Student: The target is ammonia monooxygenase from Pseudomonadota: MGLLSAKLRSAERGTETRVGFWCPGCDEEHQVSVAGPNAIWGWDRNVDAPTFTPSVLITSGHYCSGQQGKDCWCTYEARFGRKAPFVCFRCHSFVRAGVIEFLGDCTHALAGQKVPLPDLPALRTAQT

The starting minibinder is: DPLRFYRLTILEAENGNRMEAKVILEEEGKPESVTIELPNSDISVDEILELGREKFREMGIEV

Predicted structure:
């Protein structure tokens, strides 16, 4: 596992290569599989201005496939009488030439926006 | 157990191919998480959650 640039890190596991980038919509790093027998994403190998194909989708709660209409964090308070500890969410994005574009169906504040792919947070601080 | 909270997050490509699920157990603000790799899996959400529980048990976490 090592830095490829200010924006990307790699992780090798056997024959699999994953590349990690920071998602400001989810406020976390996503690692996408780009090489190996089960690679899912294509990568143009640009480390400063990457393109990954296809899109990246993160779902939780009732946004997960097959879970719409079932009990989820949105029904938690009615079921248990206390505030849910999590929220259901969706983040759907394209990473193209170092820009992350969030589709309008994202549940977070950056929905519908394009922003530069941020630097990985580990480069800002060493607090861990 | 309503005091044992599970958050399931699924990372997938646009075509519905899943890559991994992160199962997060949060108990009174002390989160623990495990990652389940799901390449081209038809596995259900319930099965993913049970795999997460098994990994927590292997770590010595009661679930």
């Amino acid at each position: 596992m090592g830095l490829l640039s200010a924006k990307l890190r790699s992780a090798e596991r056997g024959t699999e290569t994953r590349v990690g980038f920071w998602c400001p919509g989810c406020d976390e790093e996503h690692q996408v599989s780009v090489a190996g027998p089960n690679a899912i994403w294509g990568w143009d190998r640009n480390v400063d201005a990457p393109t990954f194909t296809p899109s990246v989708l993160i779902t939780s709660g009732h946004y997960c496939s097959g879970q719409q209409g079932k009990d989820c964090w949105c029904t938690y308070e009615a079921r248990f009488g206390r505030k849910a500890p999590f929220v259901c969410f969706r983040c759907h994005s394209f990473v193209r030439a170092g820009v992350i574009e969030f589709l309008g169906d994202c549940t977070h504040a950056l929905a519908g926006q394009k922003v530069p792919l941020p630097d990985l947070p580990a480069l800002r601080t060493a607090q861990t | 157990d309503p005091l044992r909270f599970y958050r399931l997050t699924i990372l997938e490509a646009e075509n519905g191919n899943r890559m991994e699920a992160k199962v997060i157990l949060e108990e009174e603000g002390k989160p623990e998480s495990v990652t389940i790799e799901l390449p081209n899996s038809d596995i259900s959400v319930d099965e993913i959650l049970e795999l997460g529980r098994e990994k927590f048990r292997e770590m010595g976490i009661e679930v």

Every structure and outcome here comes from comparing computed predictions, and none is measured.

Is L11I+E12D+E26A likely to gain or lose affinity? The binder's Leu11 rests on target Trp41 and Ile58, its Glu12 pairs backbones with target Leu57, and its Glu26 lies against target Phe86.

Tutor: It is predicted to lose a great deal, and no reliable bound arrangement emerges. Isoleucine branches closer to the backbone and the other two side chains get shorter, so packing may suffer, but no single change can be blamed.

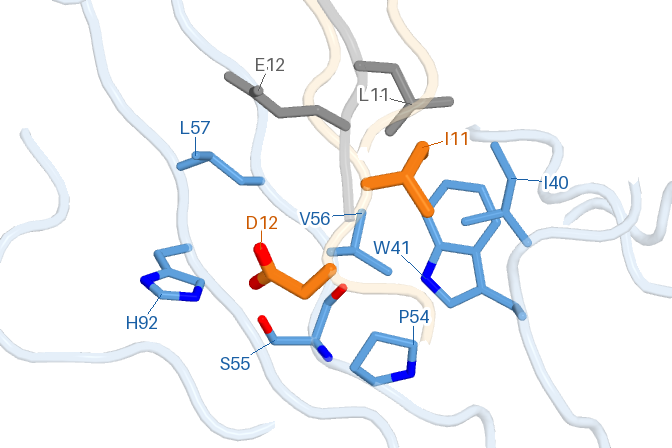
L11I and E12D, laid onto the earlier pose near target Trp41 and Leu57, with old side chains gray, new ones orange and target residues blue. The close-ups each come from a single predicted structure, whose polar contacts are dashed; only those that persist from model to model count as bonds in the text.

Student: Is the binder worse after F5L than the best design so far, still the starting one? Its Phe5, on the first strand, nestles against target Trp73, Tyr76 and Pro85.

Tutor: Yes, it is predicted to bind worse, and its placement becomes uncertain. Leucine is still hydrophobic, but this cluster of rings probably prefers a broad aromatic face.

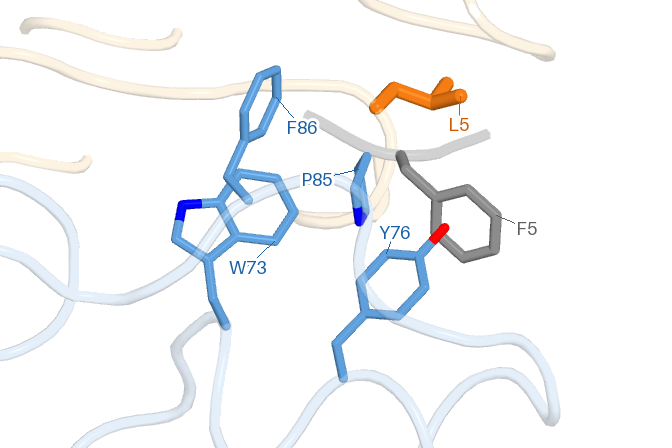
F5L beside target Trp73, Tyr76 and Pro85.

Student: I only have budget for designs that improve binding. Does P2I+Y6S qualify? Neither the binder's loop residue Pro2 nor its first-strand Tyr6 touches the target consistently.

Tutor: It doesn't; predicted binding falls sharply, with no dependable pose. Direct contacts don't explain this, though losing a rigid proline and a large aromatic could unsettle the binder's own fold.

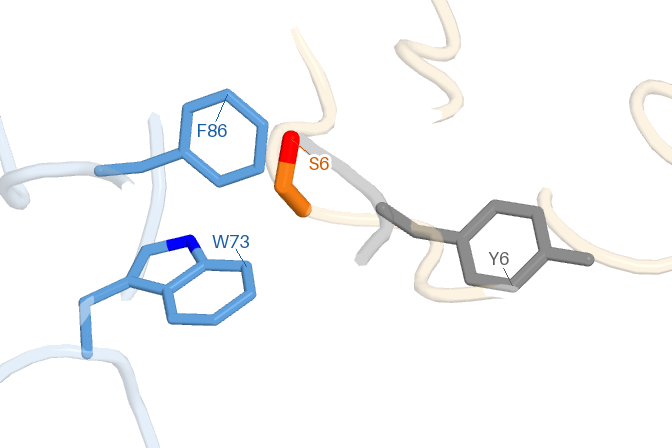
Y6S, laid onto the earlier pose near target Trp73 and Phe86.

Student: Does F5S+R7Q improve recognition? Binder Phe5 covers the patch around target Trp73, and binder Arg7 leans on target Phe86.

Tutor: No, predicted recognition worsens, and the binder finds no clear position. Small, polar serine would probably leave the aromatic patch uncovered, but this design can't separate the two changes.

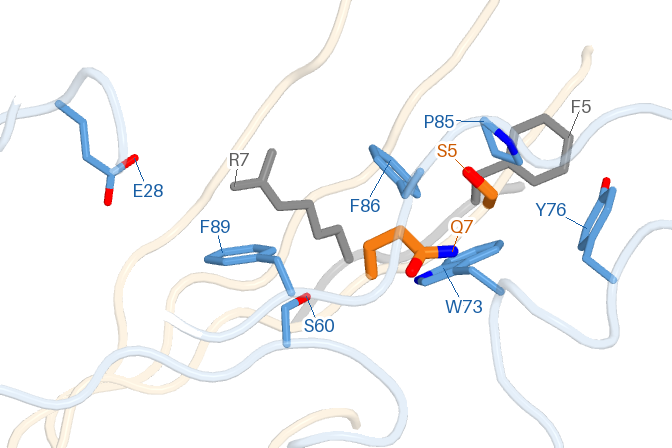
F5S and R7Q, laid onto the earlier pose near target Trp73, Tyr76 and Phe86.

Student: Is E12S+A13L worth synthesizing for tighter binding? On the binder's first strand, Glu12 runs alongside target Leu57, and binder Ala13 tucks against target Trp41 and Pro54.

Tutor: No, it is expected to bind far worse, and its contacts can't be trusted. Leucine may crowd the space alanine fills, while serine offers target Leu57 less surface.

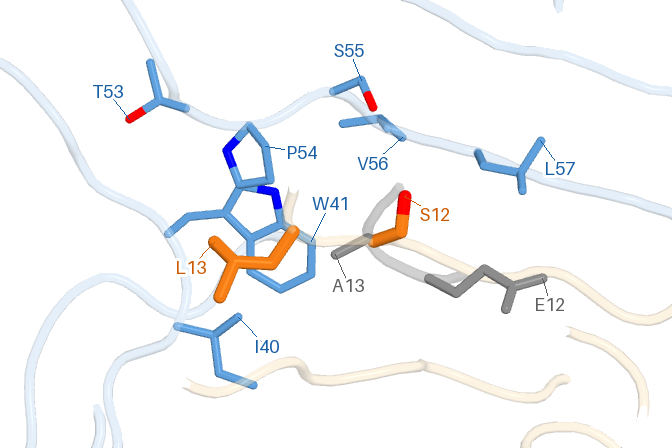
E12S and A13L near target Trp41, Pro54 and Leu57.

Student: My supervisor asks whether E12L alone beats the best design so far. Binder Glu12 both packs against target Leu57 and hydrogen-bonds to it, backbone to backbone.

Tutor: No, it is modelled as a much poorer binder, without a settled pose. Leucine could make the same backbone bond and seems a natural neighbour for another leucine, so the contacts leave this loss unexplained.

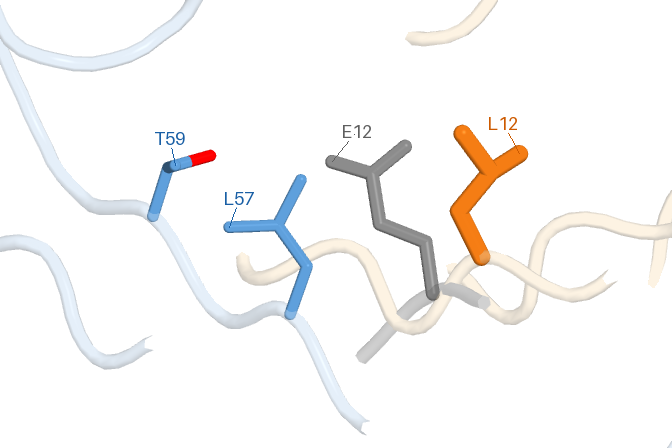
E12L beside target Leu57 and Thr59.

Student: Would E12N+A13V gain or lose affinity? Again, binder Glu12 meets target Leu57, and binder Ala13 meets target Trp41 and Pro54.

Tutor: A large loss is predicted, with no convincing docking. Asparagine tends to suit strands poorly, and branched valine may be too wide beside the tryptophan. Either could contribute.

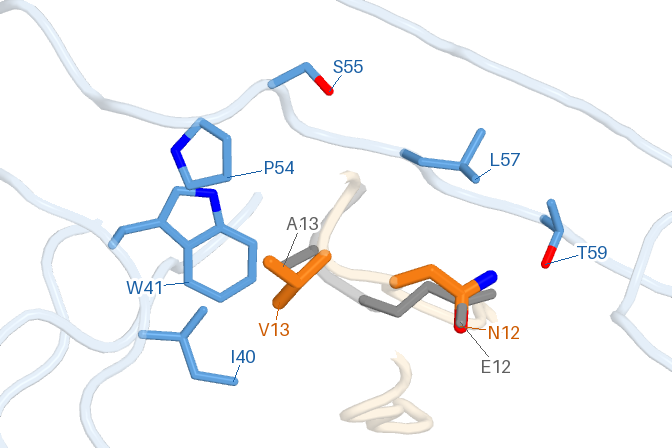
E12N and A13V near target Trp41, Pro54 and Leu57.

Student: Is the binder worse with only A13L, replacing the methyl group that faces target Trp41 and Pro54?

Tutor: Yes, computed binding is worse, and the pose is again unreliable. This suggests little room beyond a methyl group. The loss is smaller than with E12S+A13L, so the serine probably does additional harm in that pair.

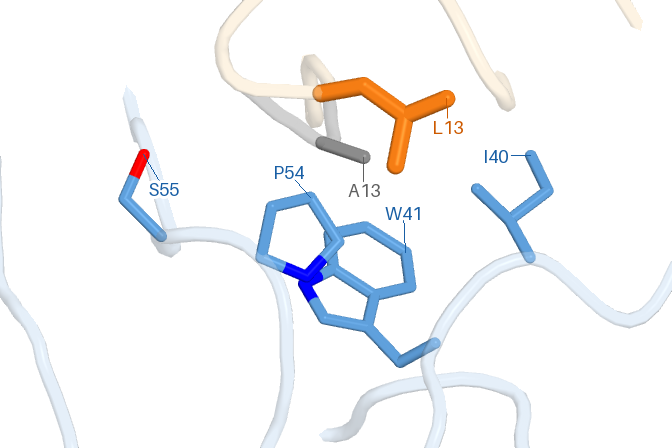
A13L beside target Trp41 and Pro54.

Student: Does R18Q+E37D qualify for my budget? The binder's loop residue Arg18 grazes target Ile40. Its third-strand Glu37 forms salt bridges with the target's Arg13 and Arg18, but sits near the like charge of target Glu16.

Tutor: It doesn't; predicted binding is flat. Binder Gln18 still grazes target Ile40, and binder Asp37 keeps both bridges while avoiding target Glu16. Binder Met19 loses contact with target Gln31, so small gains and losses may cancel. The starting design stays.

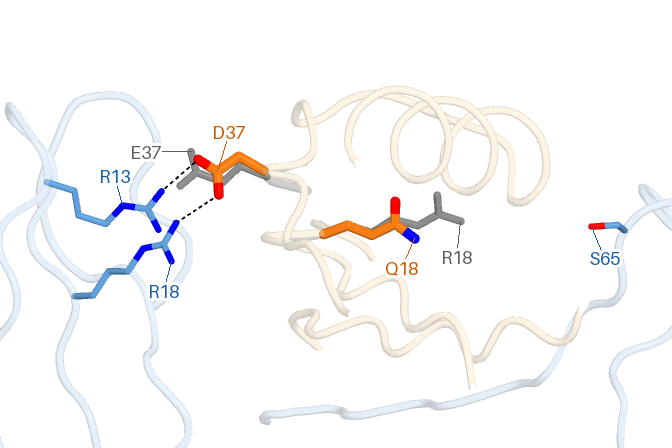
Binder changes E37D and R18Q, with target Arg13 and Arg18.

Student: Does N40S improve recognition? The binder's Asn40 sits in a loop and only brushes target Asn38.

Tutor: No, predicted recognition is about the same. The serine makes no lasting contact, and so faint a touch probably contributes little to begin with. The change isn't kept.

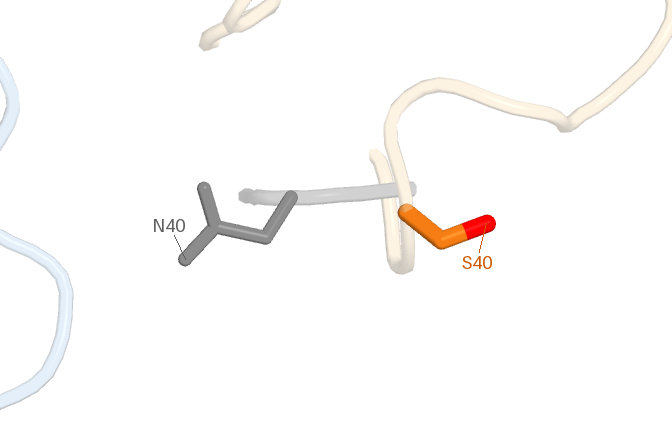
N40S, with the old binder laid onto the new pose and no target residue close enough to draw.

Student: Is L11D worth synthesizing? Binder Leu11 sits against target Trp41 and Ile58.

Tutor: No, it is predicted to bind far worse, with no credible bound position. Burying a carboxylate against these nonpolar side chains would mean stripping away its water without offering an opposite charge, which likely explains the loss.

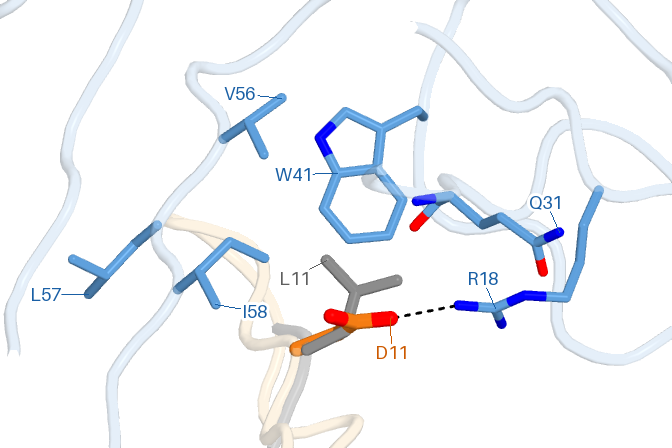
L11D near target Trp41, Val56 and Ile58.

Student: Is R7Q+L8I a better binder than the best design so far? Binder Arg7 lies on target Phe86, and the backbone of binder Leu8 hydrogen-bonds to target Ser60.

Tutor: Yes, it is predicted to be far better, and both changes carry forward. Binder Gln7 packs against target Ser60 and Phe86 and hydrogen-bonds to the target's Trp73 and Val87 backbone. Binder Ile8 loses the old bond and only skims the target, while binder Ile24 now reaches target Phe86. Glutamine's amide, which can both donate and accept hydrogen bonds, plausibly suits this site, though isoleucine may also help by favoring a strand. F5S now looks the likelier problem in F5S+R7Q.

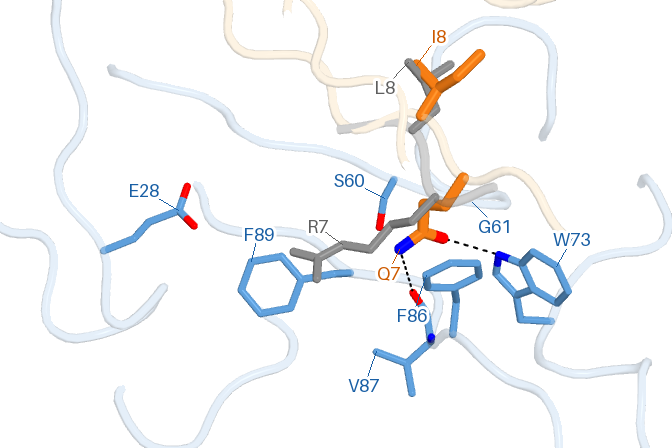
R7Q and L8I near target Ser60, Trp73, Phe86 and Val87.

Student: From that design, is I8A+E12K+R18Y likely to gain or lose affinity? Binder Ile8 skims target Thr59, Ser60, Gly61 and Cys64, binder Glu12 pairs with target Leu57, and binder Arg18 grazes target Ile40.

Tutor: It is predicted to lose affinity. Binder Lys12 keeps the backbone bond and packing, and the other two new residues touch only lightly. Some contacts appear elsewhere, but the binder's Ile10 and Val45 lose packing against target Cys64 and Gln67, respectively. These mixed shifts identify no single cause.

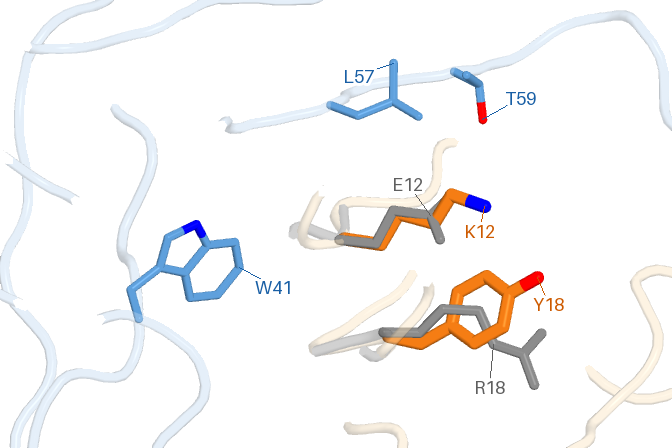
E12K and R18Y, with target Trp41, Leu57 and Thr59.

Student: Is the binder worse after M19Q+E20D+I24V, all on its second strand? Its Met19 contacts target Arg18, Gln31, Val32, Ser33, Ile40 and Trp41, its Glu20 forms a salt bridge with target Arg18, and its Ile24 touches target Phe86.

Tutor: No, it is predicted to bind better and becomes the best design so far. Binder Gln19 still lies against target Arg18, Ile40 and Trp41, and adds hydrogen bonds to the target backbone at Gln31 and Ser33. The binder's Asp20 and Val24 preserve their predecessors' contacts. An amide may satisfy backbone groups that methionine merely covers, but the gain belongs to the three changes together.

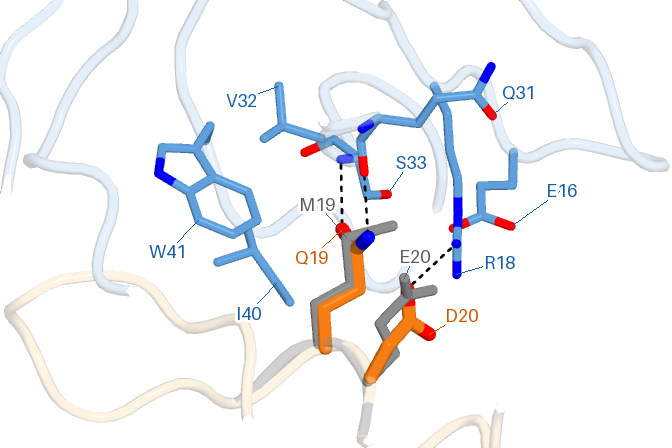
M19Q and E20D near target Arg18, Gln31, Ser33 and Trp41.

Student: Does Y6M earn a place in my budget? Binder Tyr6 now lightly touches target Trp73 and Phe86.

Tutor: It doesn't; predicted binding goes down. Methionine makes the same faint contacts, so these explain little, although binder Glu37 ends up near the like charge of target Glu16. Tyrosine may support the binder's strand, which would also fit P2I+Y6S.

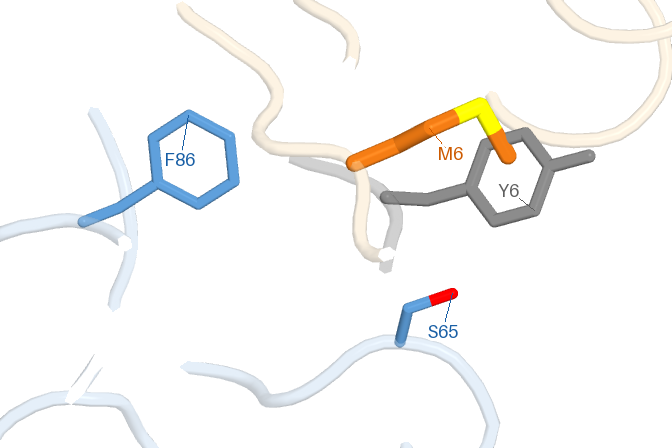
Y6M, with target Ser65 and Phe86.

Student: Does Q7L+E37Y improve recognition? Binder Gln7 hydrogen-bonds to target Trp73 and Val87, and binder Glu37 pairs with the charges of target Arg13 and Arg18.

Tutor: No, predicted recognition worsens greatly. Leucine still packs against target Ser60 and Phe86 but loses both hydrogen bonds, and tyrosine rests on target Arg18 with neither salt bridge. New backbone bonds from the binder's Tyr6 and Ile8 apparently can't compensate. The lost polar interactions probably matter, in unknown proportions.

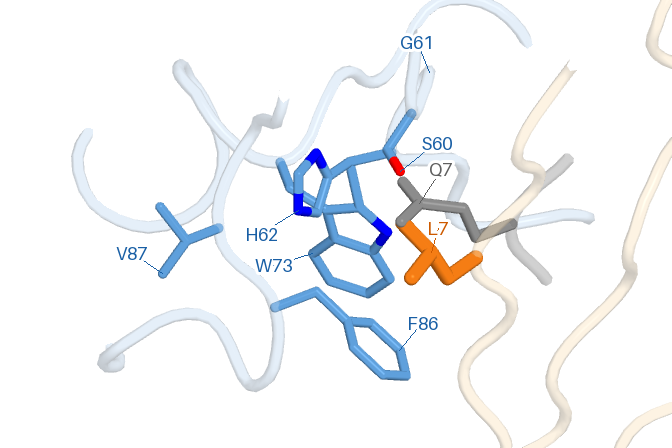
Q7L near target Ser60, Trp73, Phe86 and Val87.

Student: Is V45Y worth synthesizing? Val45, on the binder's first helix, only just reaches target Cys64, Ser65 and Gln67.

Tutor: Yes, tighter binding is predicted, and the change is kept. Binder Tyr45 packs against target Cys64 and Gln67, probably because its ring spans a gap that valine can't fill. Elsewhere, the binder's Pro39 and Asn40 engage target Asn38, through packing and a hydrogen bond respectively, while binder Ile10 loses contact with target Cys64.

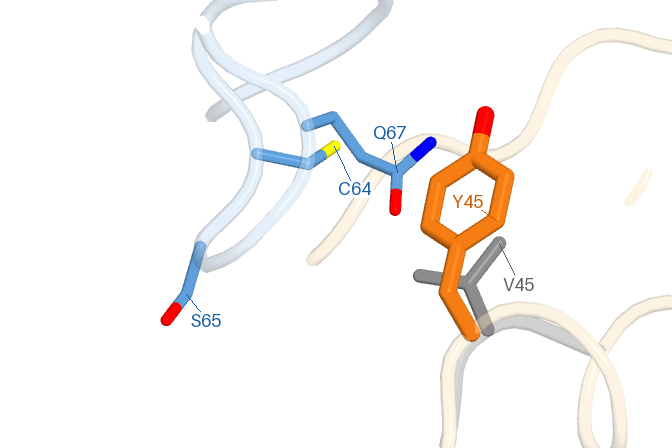
V45Y beside target Cys64, Ser65 and Gln67.

Student: My supervisor also asks whether I10A beats the best design so far. Binder Ile10 shares a backbone hydrogen bond with target Thr59.

Tutor: No, it is predicted to be a far poorer binder. That bond survives, binder Gln19 gains contact with target Val32, and binder Asn40 loses its bond to target Asn38. These shifts hardly explain so large a drop. Branched isoleucine may hold the strand in shape better than alanine does.

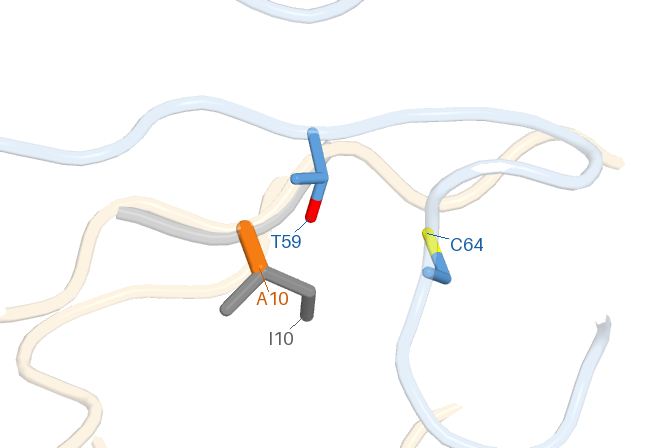
I10A near target Thr59 and Cys64.

Student: Which design is best overall?

Tutor: The one carrying R7Q+L8I+M19Q+E20D+I24V+V45Y, which has a confidently modelled interface and is predicted to bind far better than the start: DPLRFYQITILEAENGNRQDAKVVLEEEGKPESVTIELPNSDISYDEILELGREKFREMGIEV

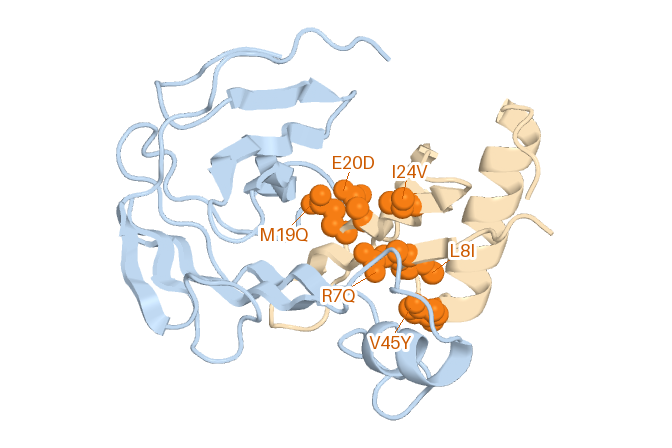
The final complex, with the target pale blue, the binder pale orange and side chains that differ from the start as orange spheres.

Student: What does this target want from a binder?

Tutor: The predictions favor backbone pairing of the binder's Ile10, Glu12 and Glu14 with the target's Thr59, Leu57 and Ser55. Along that binder strand, they favor aromatic Phe5 against target Trp73 and Tyr76, hydrophobic Leu11 against target Trp41 and Ile58, and small Ala13 beside target Pro54.

Around this core, the favored designs have glutamines at binder positions 7 and 19 that both pack and hydrogen-bond, though each arrives with other changes. They also have acids at binder positions 20 and 37 facing the target's arginines, and a tyrosine at 45 reaching the target loop around Cys64.

The predictions argue against a negative charge at binder position 11, bulk at 13, losing the ring at 5, or removing the amide at 7 and the acid at 37 together. They also favor keeping the binder's Tyr6, Ile10 and Glu12, whose side chains seem to matter more than their contacts suggest.